The surface this binder covers is a mostly helical patch on a bacterial tetracycline repressor TetR C-terminal domain-containing protein. A tryptophan and several aliphatic side chains lie there alongside a glutamine and a group of positively charged arginines.

Target sequence: MPEVPASATPQESLRGLAVAVFETVDAHPWVGAQLSRAPWESPMLRIFERIGHQFQAMGLSDRAWFTAGSTLMSYIVGVSIQNAANGRMLDPSVDRVEFLNTVSARWKELDANEYPFTRKLAAQLPGHDDLAEFLAGIDLILKGIAASR

Starting binder, a helical miniprotein of 70 residues: PTYEDVLDLLAEMYEFPDDAEEIQKRILAAADGLSGADRAQMVPAAEDLRAEAIDEWKDFLDELLATVRQ

Computed backbone of the complex, before any changes:
Amino acid sequence: MPEVPASATPQESLRGLAVAVFETVDAHPWVGAQLSRAPWESPMLRIFERIGHQFQAMGLSDRAWFTAGSTLMSYIVGVSIQNAANGRMLDPSVDRVEFLNTVSARWKELDANEYPFTRKLAAQLPGHDDLAEFLAGIDLILKGIAASR
Amino acid sequence: PTYEDVLDLLAEMYEFPDDAEEIQKRILAAADGLSGADRAQMVPAAEDLRAEAIDEWKDFLDELLATVRQ
Repeated sequence: MPEVPASATPQESLRGLAVAVFETVDAHPWVGAQLSRAPWESPMLRIFERIGHQFQAMGLSDRAWFTAGSTLMSYIVGVSIQNAANGRMLDPSVDRVEFLNTVSARWKELDANEYPFTRKLAAQLPGHDDLAEFLAGIDLILKGIAASR
Repeated sequence: PTYEDVLDLLAEMYEFPDDAEEIQKRILAAADGLSGADRAQMVPAAEDLRAEAIDEWKDFLDELLATVRQ
């Protein structure tokens, strides 16, 4: 294995952990089922412990550890499971981009008074990248955790 | 140990492949302690994993199968 940078920031390490979970559950959905079966036991505890190690490296007060850790872990595991489930719902013959274009068209036709937010977002669906959006959410959470030091 | 205990350890191995050798020892120990009913339940899961196994894990998964088929 190539040399792992000793200088990886805690945030970079947490992003890497998040990607590892996301990609593993995407490739092996049964792993997601095991992660959610007993959230206070292994393998969830191993993930939680790695998150906590990085919080300590960030200087996060131990008063905030449980909230920050449970929030981050719930996002990582929950989104990873949902992403894998969404992939299985599509007919294998359906092109993902064509599917998203169809959904975009439907959102654009929603009642503007009831769904103004959804209509405005419709144009972003065809360019949606599941991993990129997952990581953007990780970055939002990490900014919030850093602000609450 | 139960069937779920072995699955939890397998999931841990997939999540933390850098620790795979350590986790594999724990998996084999847990599998050796399974009841006959839990062994029978484990066989098809282990067969599925073996069919998809990367080369690095094939010997381990063969050993897991040998253990649970006893």

All structures and binding effects described here are inferred by computation, and none has been measured. Each candidate is made from the current lead, initially the starting binder, and compared with it. Substitutions are always in the binder.

Problem: Leu7, in the first helix, rests against target Gln34. Phe16, in the following loop, lies against target Arg46, Ile47 and Arg50. What do Leu7Ser and Phe16Asp do together?

Solution: They are predicted to weaken binding, and the candidate has no reliable placement on the target. Lost nonpolar packing is a likely cause, though either substitution could be responsible.

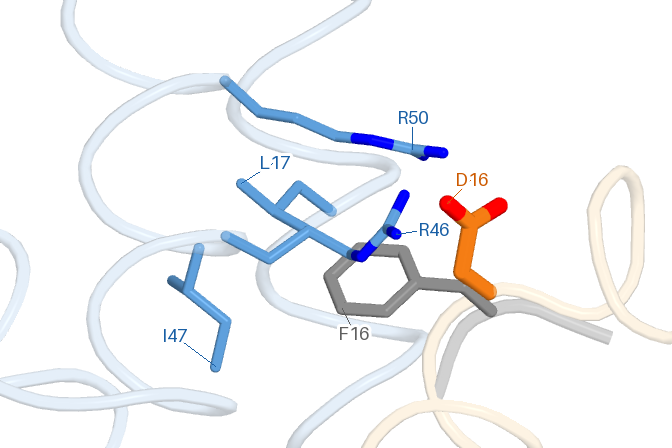
Phe16Asp overlaid on the lead's pose, with the old side chain gray, the new one orange, and target Leu17, Arg46, Ile47 and Arg50 blue. Dashes in these pictures mark polar contacts in a single prediction; the text counts only contacts that most of the models share.

Problem: Loop residue Asp19 forms salt bridges with target Arg46 and Arg50. How does Asp19Pro fare?

Solution: The modelled interaction gets much weaker, and the bound arrangement is uncertain. Proline removes the negative charge and restricts the backbone, so lost charge pairing and a distorted loop may both contribute.

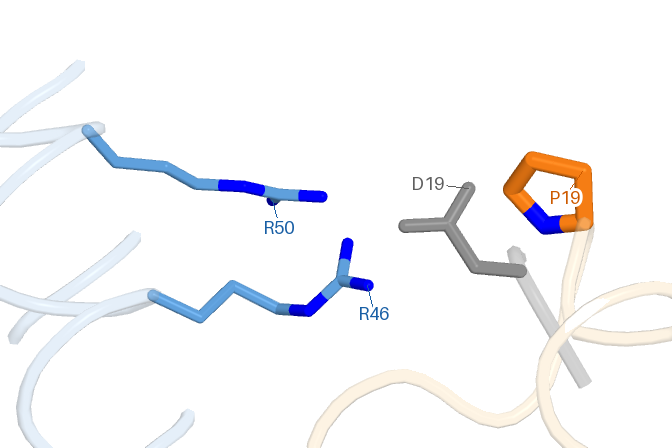
Asp19Pro overlaid on the lead's pose, beside target Arg46 and Arg50.

Problem: Glu15, at the end of the first helix, touches target Thr24 and Val31, while loop residue Asp18 only grazes target Met1. What follows from Glu15Asn with Asp18Ile?

Solution: The pair is computed to be strongly unfavorable, with no dependable complex to inspect. Asparagine may be too short and polar for the patch around target Val31, or isoleucine may suit the loop poorly.

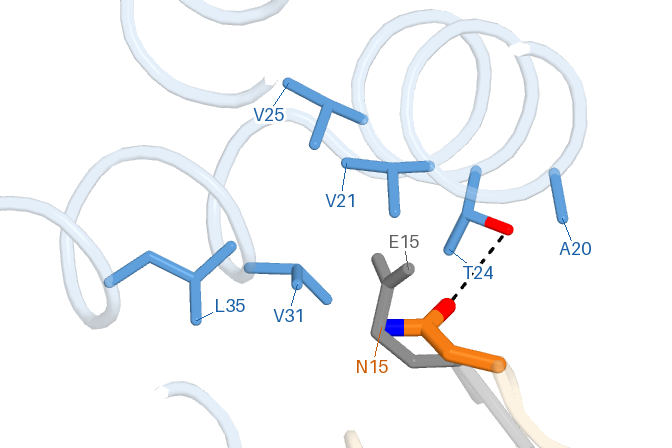
Glu15Asn near target Val21, Thr24, Val31 and Leu35.

Problem: Glu4, early in the first helix, hydrogen-bonds to target Gln34 and lies against target Arg37 in a salt bridge. Asp19 pairs with target Arg46 and Arg50. What about Glu4Tyr with Asp19Gln?

Solution: Predicted binding weakens sharply, and the binder's position is unresolved. Both substitutions remove an acid facing arginine, a plausible cost that cannot be divided between them here.

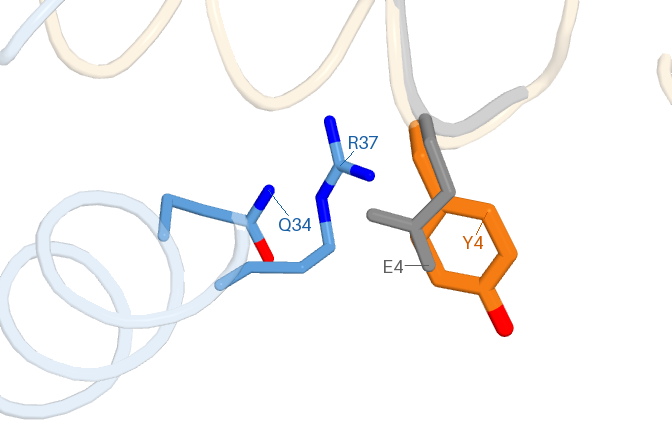
Glu4Tyr superimposed on the lead's pose, with target Gln34 and Arg37.

Problem: Phe16 covers target Arg46, Ile47 and Arg50, and Glu52, in the third helix, just brushes target His28. How do Phe16Ala and Glu52Asp compare with the current lead?

Solution: They are predicted to be very harmful, and no trustworthy binding geometry emerges. Losing the ring is the likelier cause, since alanine offers little surface to isoleucine or to the hydrocarbon stems of arginines, but that effect is not isolated.

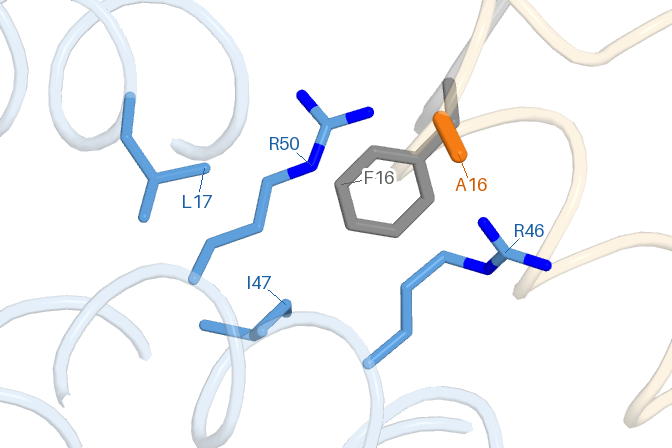
Phe16Ala overlaid on the lead's pose, among target Leu17, Arg46, Ile47 and Arg50.

Problem: Leu7 touches target Gln34, and Asp19 bridges target Arg46 and Arg50. What happens with Leu7Phe and Asp19Asn?

Solution: The modelled interface deteriorates greatly, leaving the new contacts uncertain. Asparagine keeps roughly the shape of aspartate without its charge, which suggests that the charge matters, although a bulky ring at position 7 could also interfere.

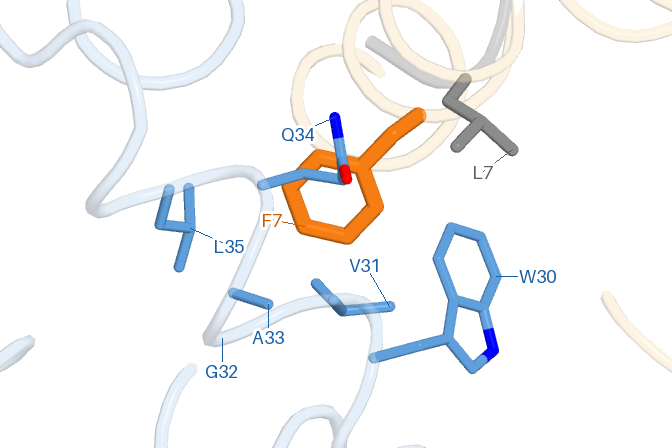
Leu7Phe superimposed on the lead's pose, near target Trp30, Val31 and Gln34.

Problem: Asp8, in the first helix, hydrogen-bonds to target Gln34, pairs with Arg37, touches Pro43 and sits near the like-charged Glu41. Binder Phe16 meets target Arg46, Ile47 and Arg50. What do Asp8His and Phe16Arg bring?

Solution: They are predicted to weaken binding greatly, and the binder cannot be placed with confidence. Electrostatics may explain this, as an acid disappears beside one target arginine and a positive charge arrives beside others.

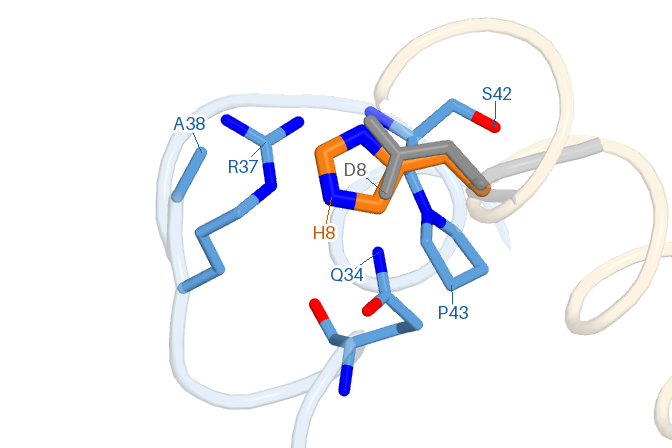
Asp8His overlaid on the lead's pose, with target Gln34, Arg37, Ser42 and Pro43.

Problem: Leu7 leans on target Gln34. What does Leu7Met do alone?

Solution: The modelled interaction gets stronger, and this candidate becomes the current lead. Met7 keeps target Gln34 and also reaches Trp30, while binder Ala11 gains contact with target Pro43. The longer, flexible side chain probably fits better against the tryptophan ring.

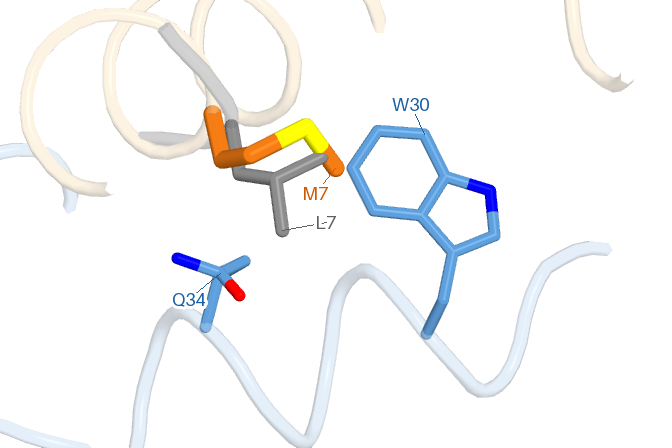
Leu7Met beside target Trp30 and Gln34.

Problem: Glu12, in the first helix, hydrogen-bonds to target Ser42, touches Pro43 and Arg46, and forms a salt bridge with the latter. Binder Glu15 now contacts target Val21, Thr24 and Val31. How do Glu12Gln and Glu15Ile fare?

Solution: The pair is computed to be favorable, and both are carried forward. Gln12 keeps the same target neighbors, exchanging the salt bridge for a hydrogen bond to Arg46, and Ile15 settles against target Val31 and Leu35. Binder Asp8 is no longer close to target Glu41, while binder Ala11 and Tyr14 lose target Pro43 and Val31, respectively. A nonpolar side chain on a nonpolar patch is a reasonable explanation, but neither substitution is tested alone.

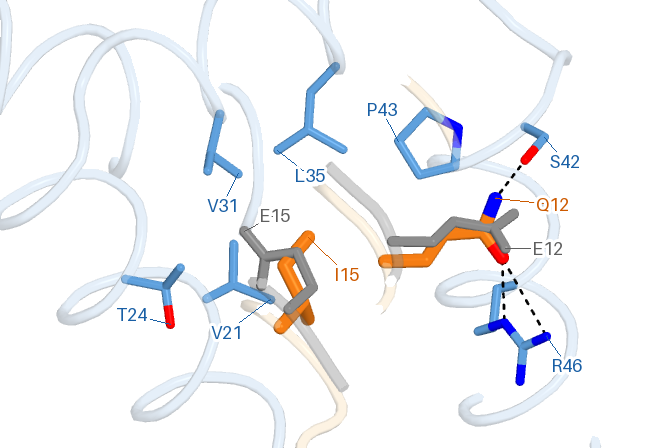
Glu15Ile and Glu12Gln with target Val31, Leu35, Ser42, Pro43 and Arg46.

Problem: Met7 and third-helix Leu49 both lie against target Trp30. What is the effect of Met7Asn with Leu49Ala?

Solution: The modelled interaction becomes far weaker, without a well-defined complex. Making one side chain polar and shortening the other probably strips nonpolar cover from the tryptophan.

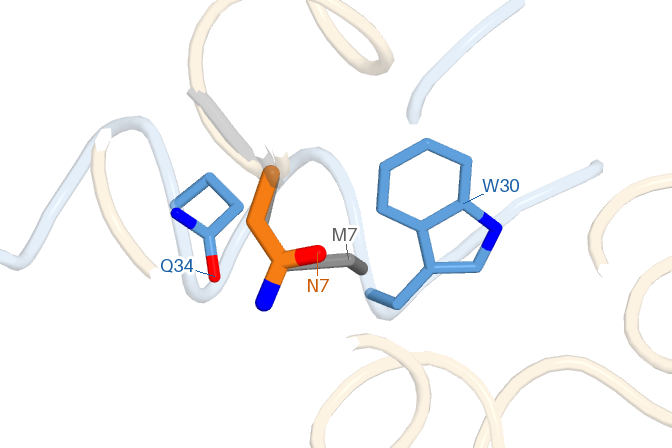
Met7Asn next to target Trp30 and Gln34.

Problem: Asp8 bonds with target Gln34 and Arg37 and touches Ser42 and Pro43. Binder Tyr14, in the first helix, rests on target His28 and Trp30. What about Asp8Leu with Tyr14Thr?

Solution: The modelled interface deteriorates. Leu8 touches target Gln34, Ala38, Glu41 and Pro43, and Thr14 touches target Thr24, His28 and Val31. Hydrogen bonds from binder Glu4 to target Gln34 and from binder Gln12 to target Arg46 vanish, as does contact between binder Phe16 and target Leu17. The new packing apparently cannot repay the lost polar bonds and aromatic contact.

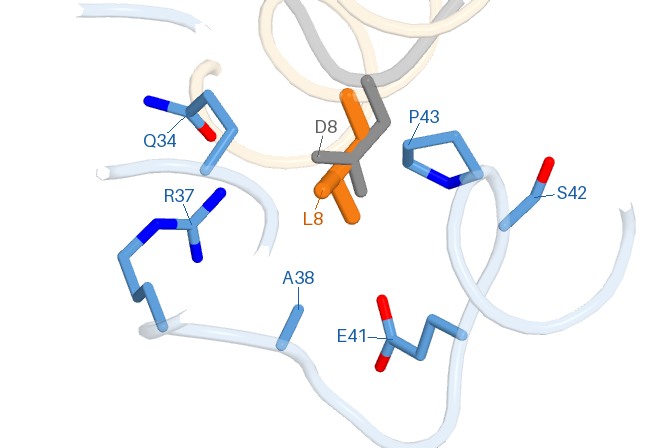
Asp8Leu among target Gln34, Arg37, Ala38, Glu41 and Pro43.

Problem: Ala11, in the first helix, sits against target Trp30 and Gln34. What does Ala11Trp do?

Solution: It is predicted to be very harmful. The ring contacts target Trp30, Val31, Gln34, Leu35, Pro43 and Ile47, and binder Tyr14 and Ile15 gain contacts too. However, binder Asp8 loses its hydrogen bond to target Gln34 and its contact with Ser42, and binder Glu4 loses packing against target Arg37. The bulk may wedge the helix out of position, so a design can touch more of the target and still fit less well.

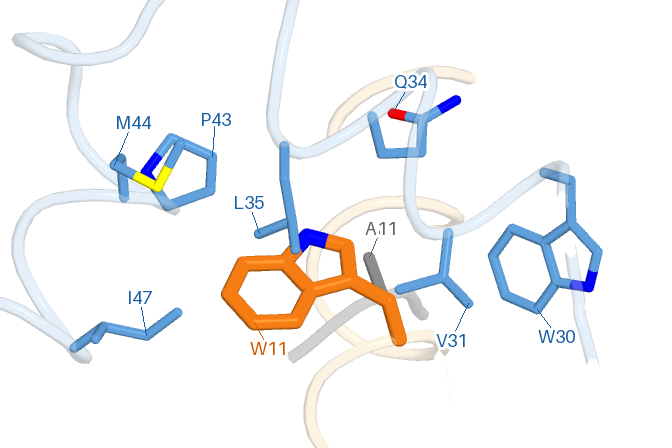
Ala11Trp amid target Trp30, Val31, Gln34, Leu35, Pro43 and Ile47.

Problem: Asp8 engages target Gln34, Arg37, Ser42 and Pro43, while Glu22, in the second helix, scarcely reaches target Arg46. What comes of Asp8Pro with Glu22Asp?

Solution: Predicted binding falls steeply, and no credible docking remains. Proline would remove the polar bonds of Asp8 and could disrupt the helix, though Glu22Asp may contribute.

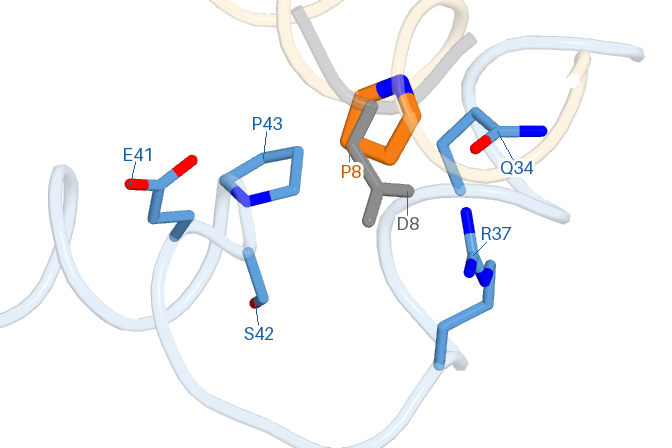
Asp8Pro near target Gln34, Arg37, Ser42 and Pro43.

Problem: Tyr14 contacts target His28 and Trp30, and second-helix Ile23 lies against target Arg46. How do Tyr14Phe and Ile23Asp fare?

Solution: They are computed to be strongly unfavorable. Phe14 keeps the same partners, but Asp23 hardly meets target Arg46, and binder Asp19 loses its salt bridge to target Arg50. Isoleucine may support both the arginine and the binder's loop in a way that an added acid cannot.

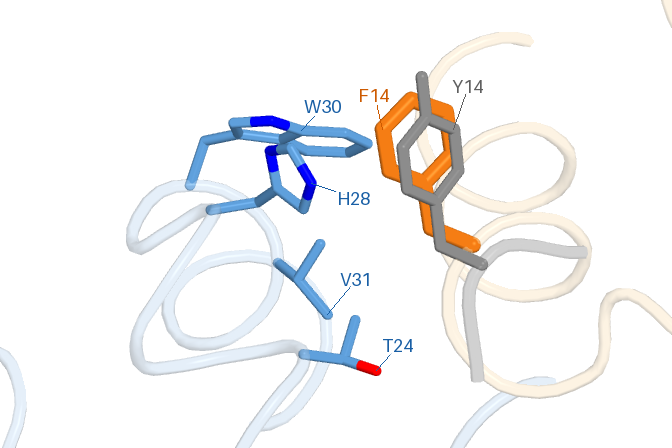
Tyr14Phe with target Thr24, His28, Trp30 and Val31.

Problem: Ala11 faces target Trp30 and Gln34, while Asp18 has no consistent target partner. What follows from Ala11Asp with Asp18Asn?

Solution: The modelled interaction gets much weaker, and the binder's placement is doubtful. Burying a charge in the close space at position 11 is the likelier cause, although position 18 also changes.

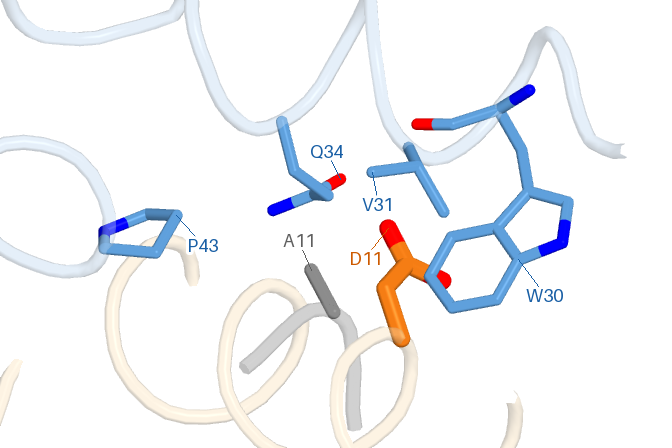
Ala11Asp overlaid on the lead's pose, with target Trp30, Val31, Gln34 and Pro43.

Problem: Tyr14 lies on target His28 and Trp30, and Asp19 pairs with target Arg46 and Arg50. What if Tyr14Phe comes with Asp19Tyr?

Solution: This candidate is predicted to weaken binding. Phe14 again keeps its partners, whereas Tyr19 only skims target Arg50, and binder Ile23 loses contact with target Arg46. The missing salt bridges probably account for the decline, but a cost from removing the Tyr14 hydroxyl cannot be excluded.

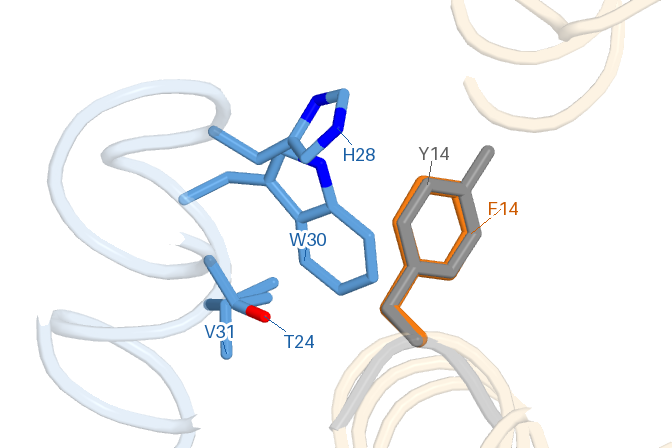
Tyr14Phe beside target Thr24, His28, Trp30 and Val31.

Problem: Glu4 hydrogen-bonds to target Gln34 and forms a salt bridge with Arg37, and binder Asp18 lacks a steady contact. What do Glu4Asn and Asp18Glu do?

Solution: The modelled interface improves, and both substitutions join the current lead. Asn4 hydrogen-bonds to target Gln34 and Arg37 and still rests against the arginine. Glu18 forms a salt bridge with target Arg50, presumably because its extra methylene supplies the reach. Their separate contributions are unknown.

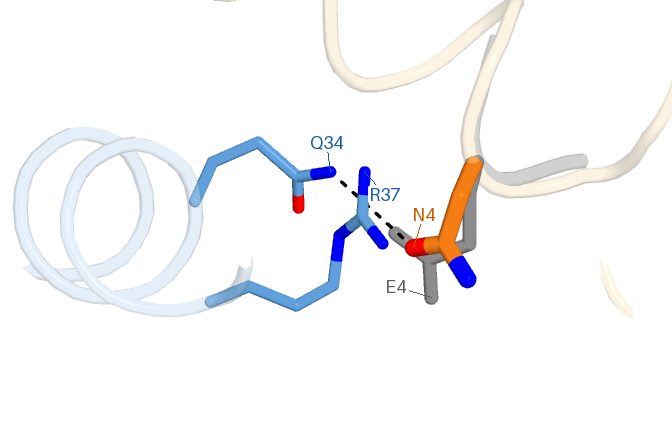
Glu4Asn with target Gln34 and Arg37.

The best design overall carries Glu4Asn, Leu7Met, Glu12Gln, Glu15Ile and Asp18Glu. It is predicted to bind far more strongly than the starting binder, with a confidently modelled interface.

Final sequence: PTYNDVMDLLAQMYIFPEDAEEIQKRILAAADGLSGADRAQMVPAAEDLRAEAIDEWKDFLDELLATVRQ

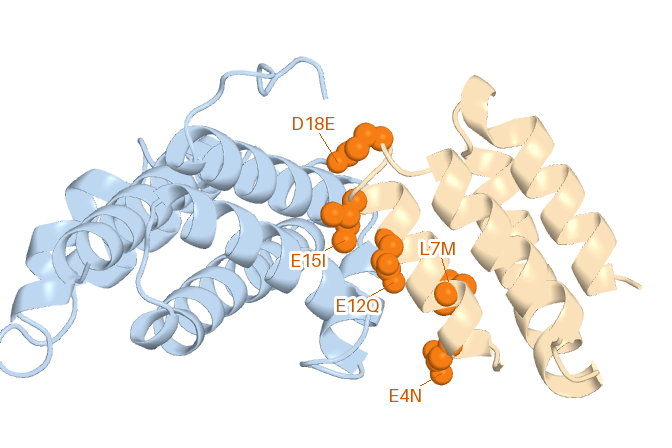
The whole final complex, with the target pale blue, the binder pale orange, and side chains that differ from the start as orange spheres.

The predictions favor a binder that surrounds target Trp30 with nonpolar and aromatic groups, here Met7, Leu10, Ala11, Tyr14 and Leu49, with position 11 kept small and Ile15 against target Val31 and Leu35. Beside these, they favor polar partners: binder Asn4 and Asp8 for target Gln34 and Arg37, and binder Gln12 for target Ser42 and Arg46. Around target Arg46 and Arg50 they favor both packing, from binder Phe16 and Ile23, and negative charge, from binder Glu18, Asp19 and Glu22.

The clearest things to avoid, because each is computed alone, are tryptophan at binder position 11 and proline at 19. Paired substitutions also argue, less directly, against removing the acid at 8 or 19, losing the ring at 14 or 16, placing charge at 11 or 23, and thinning the nonpolar cover on target Trp30.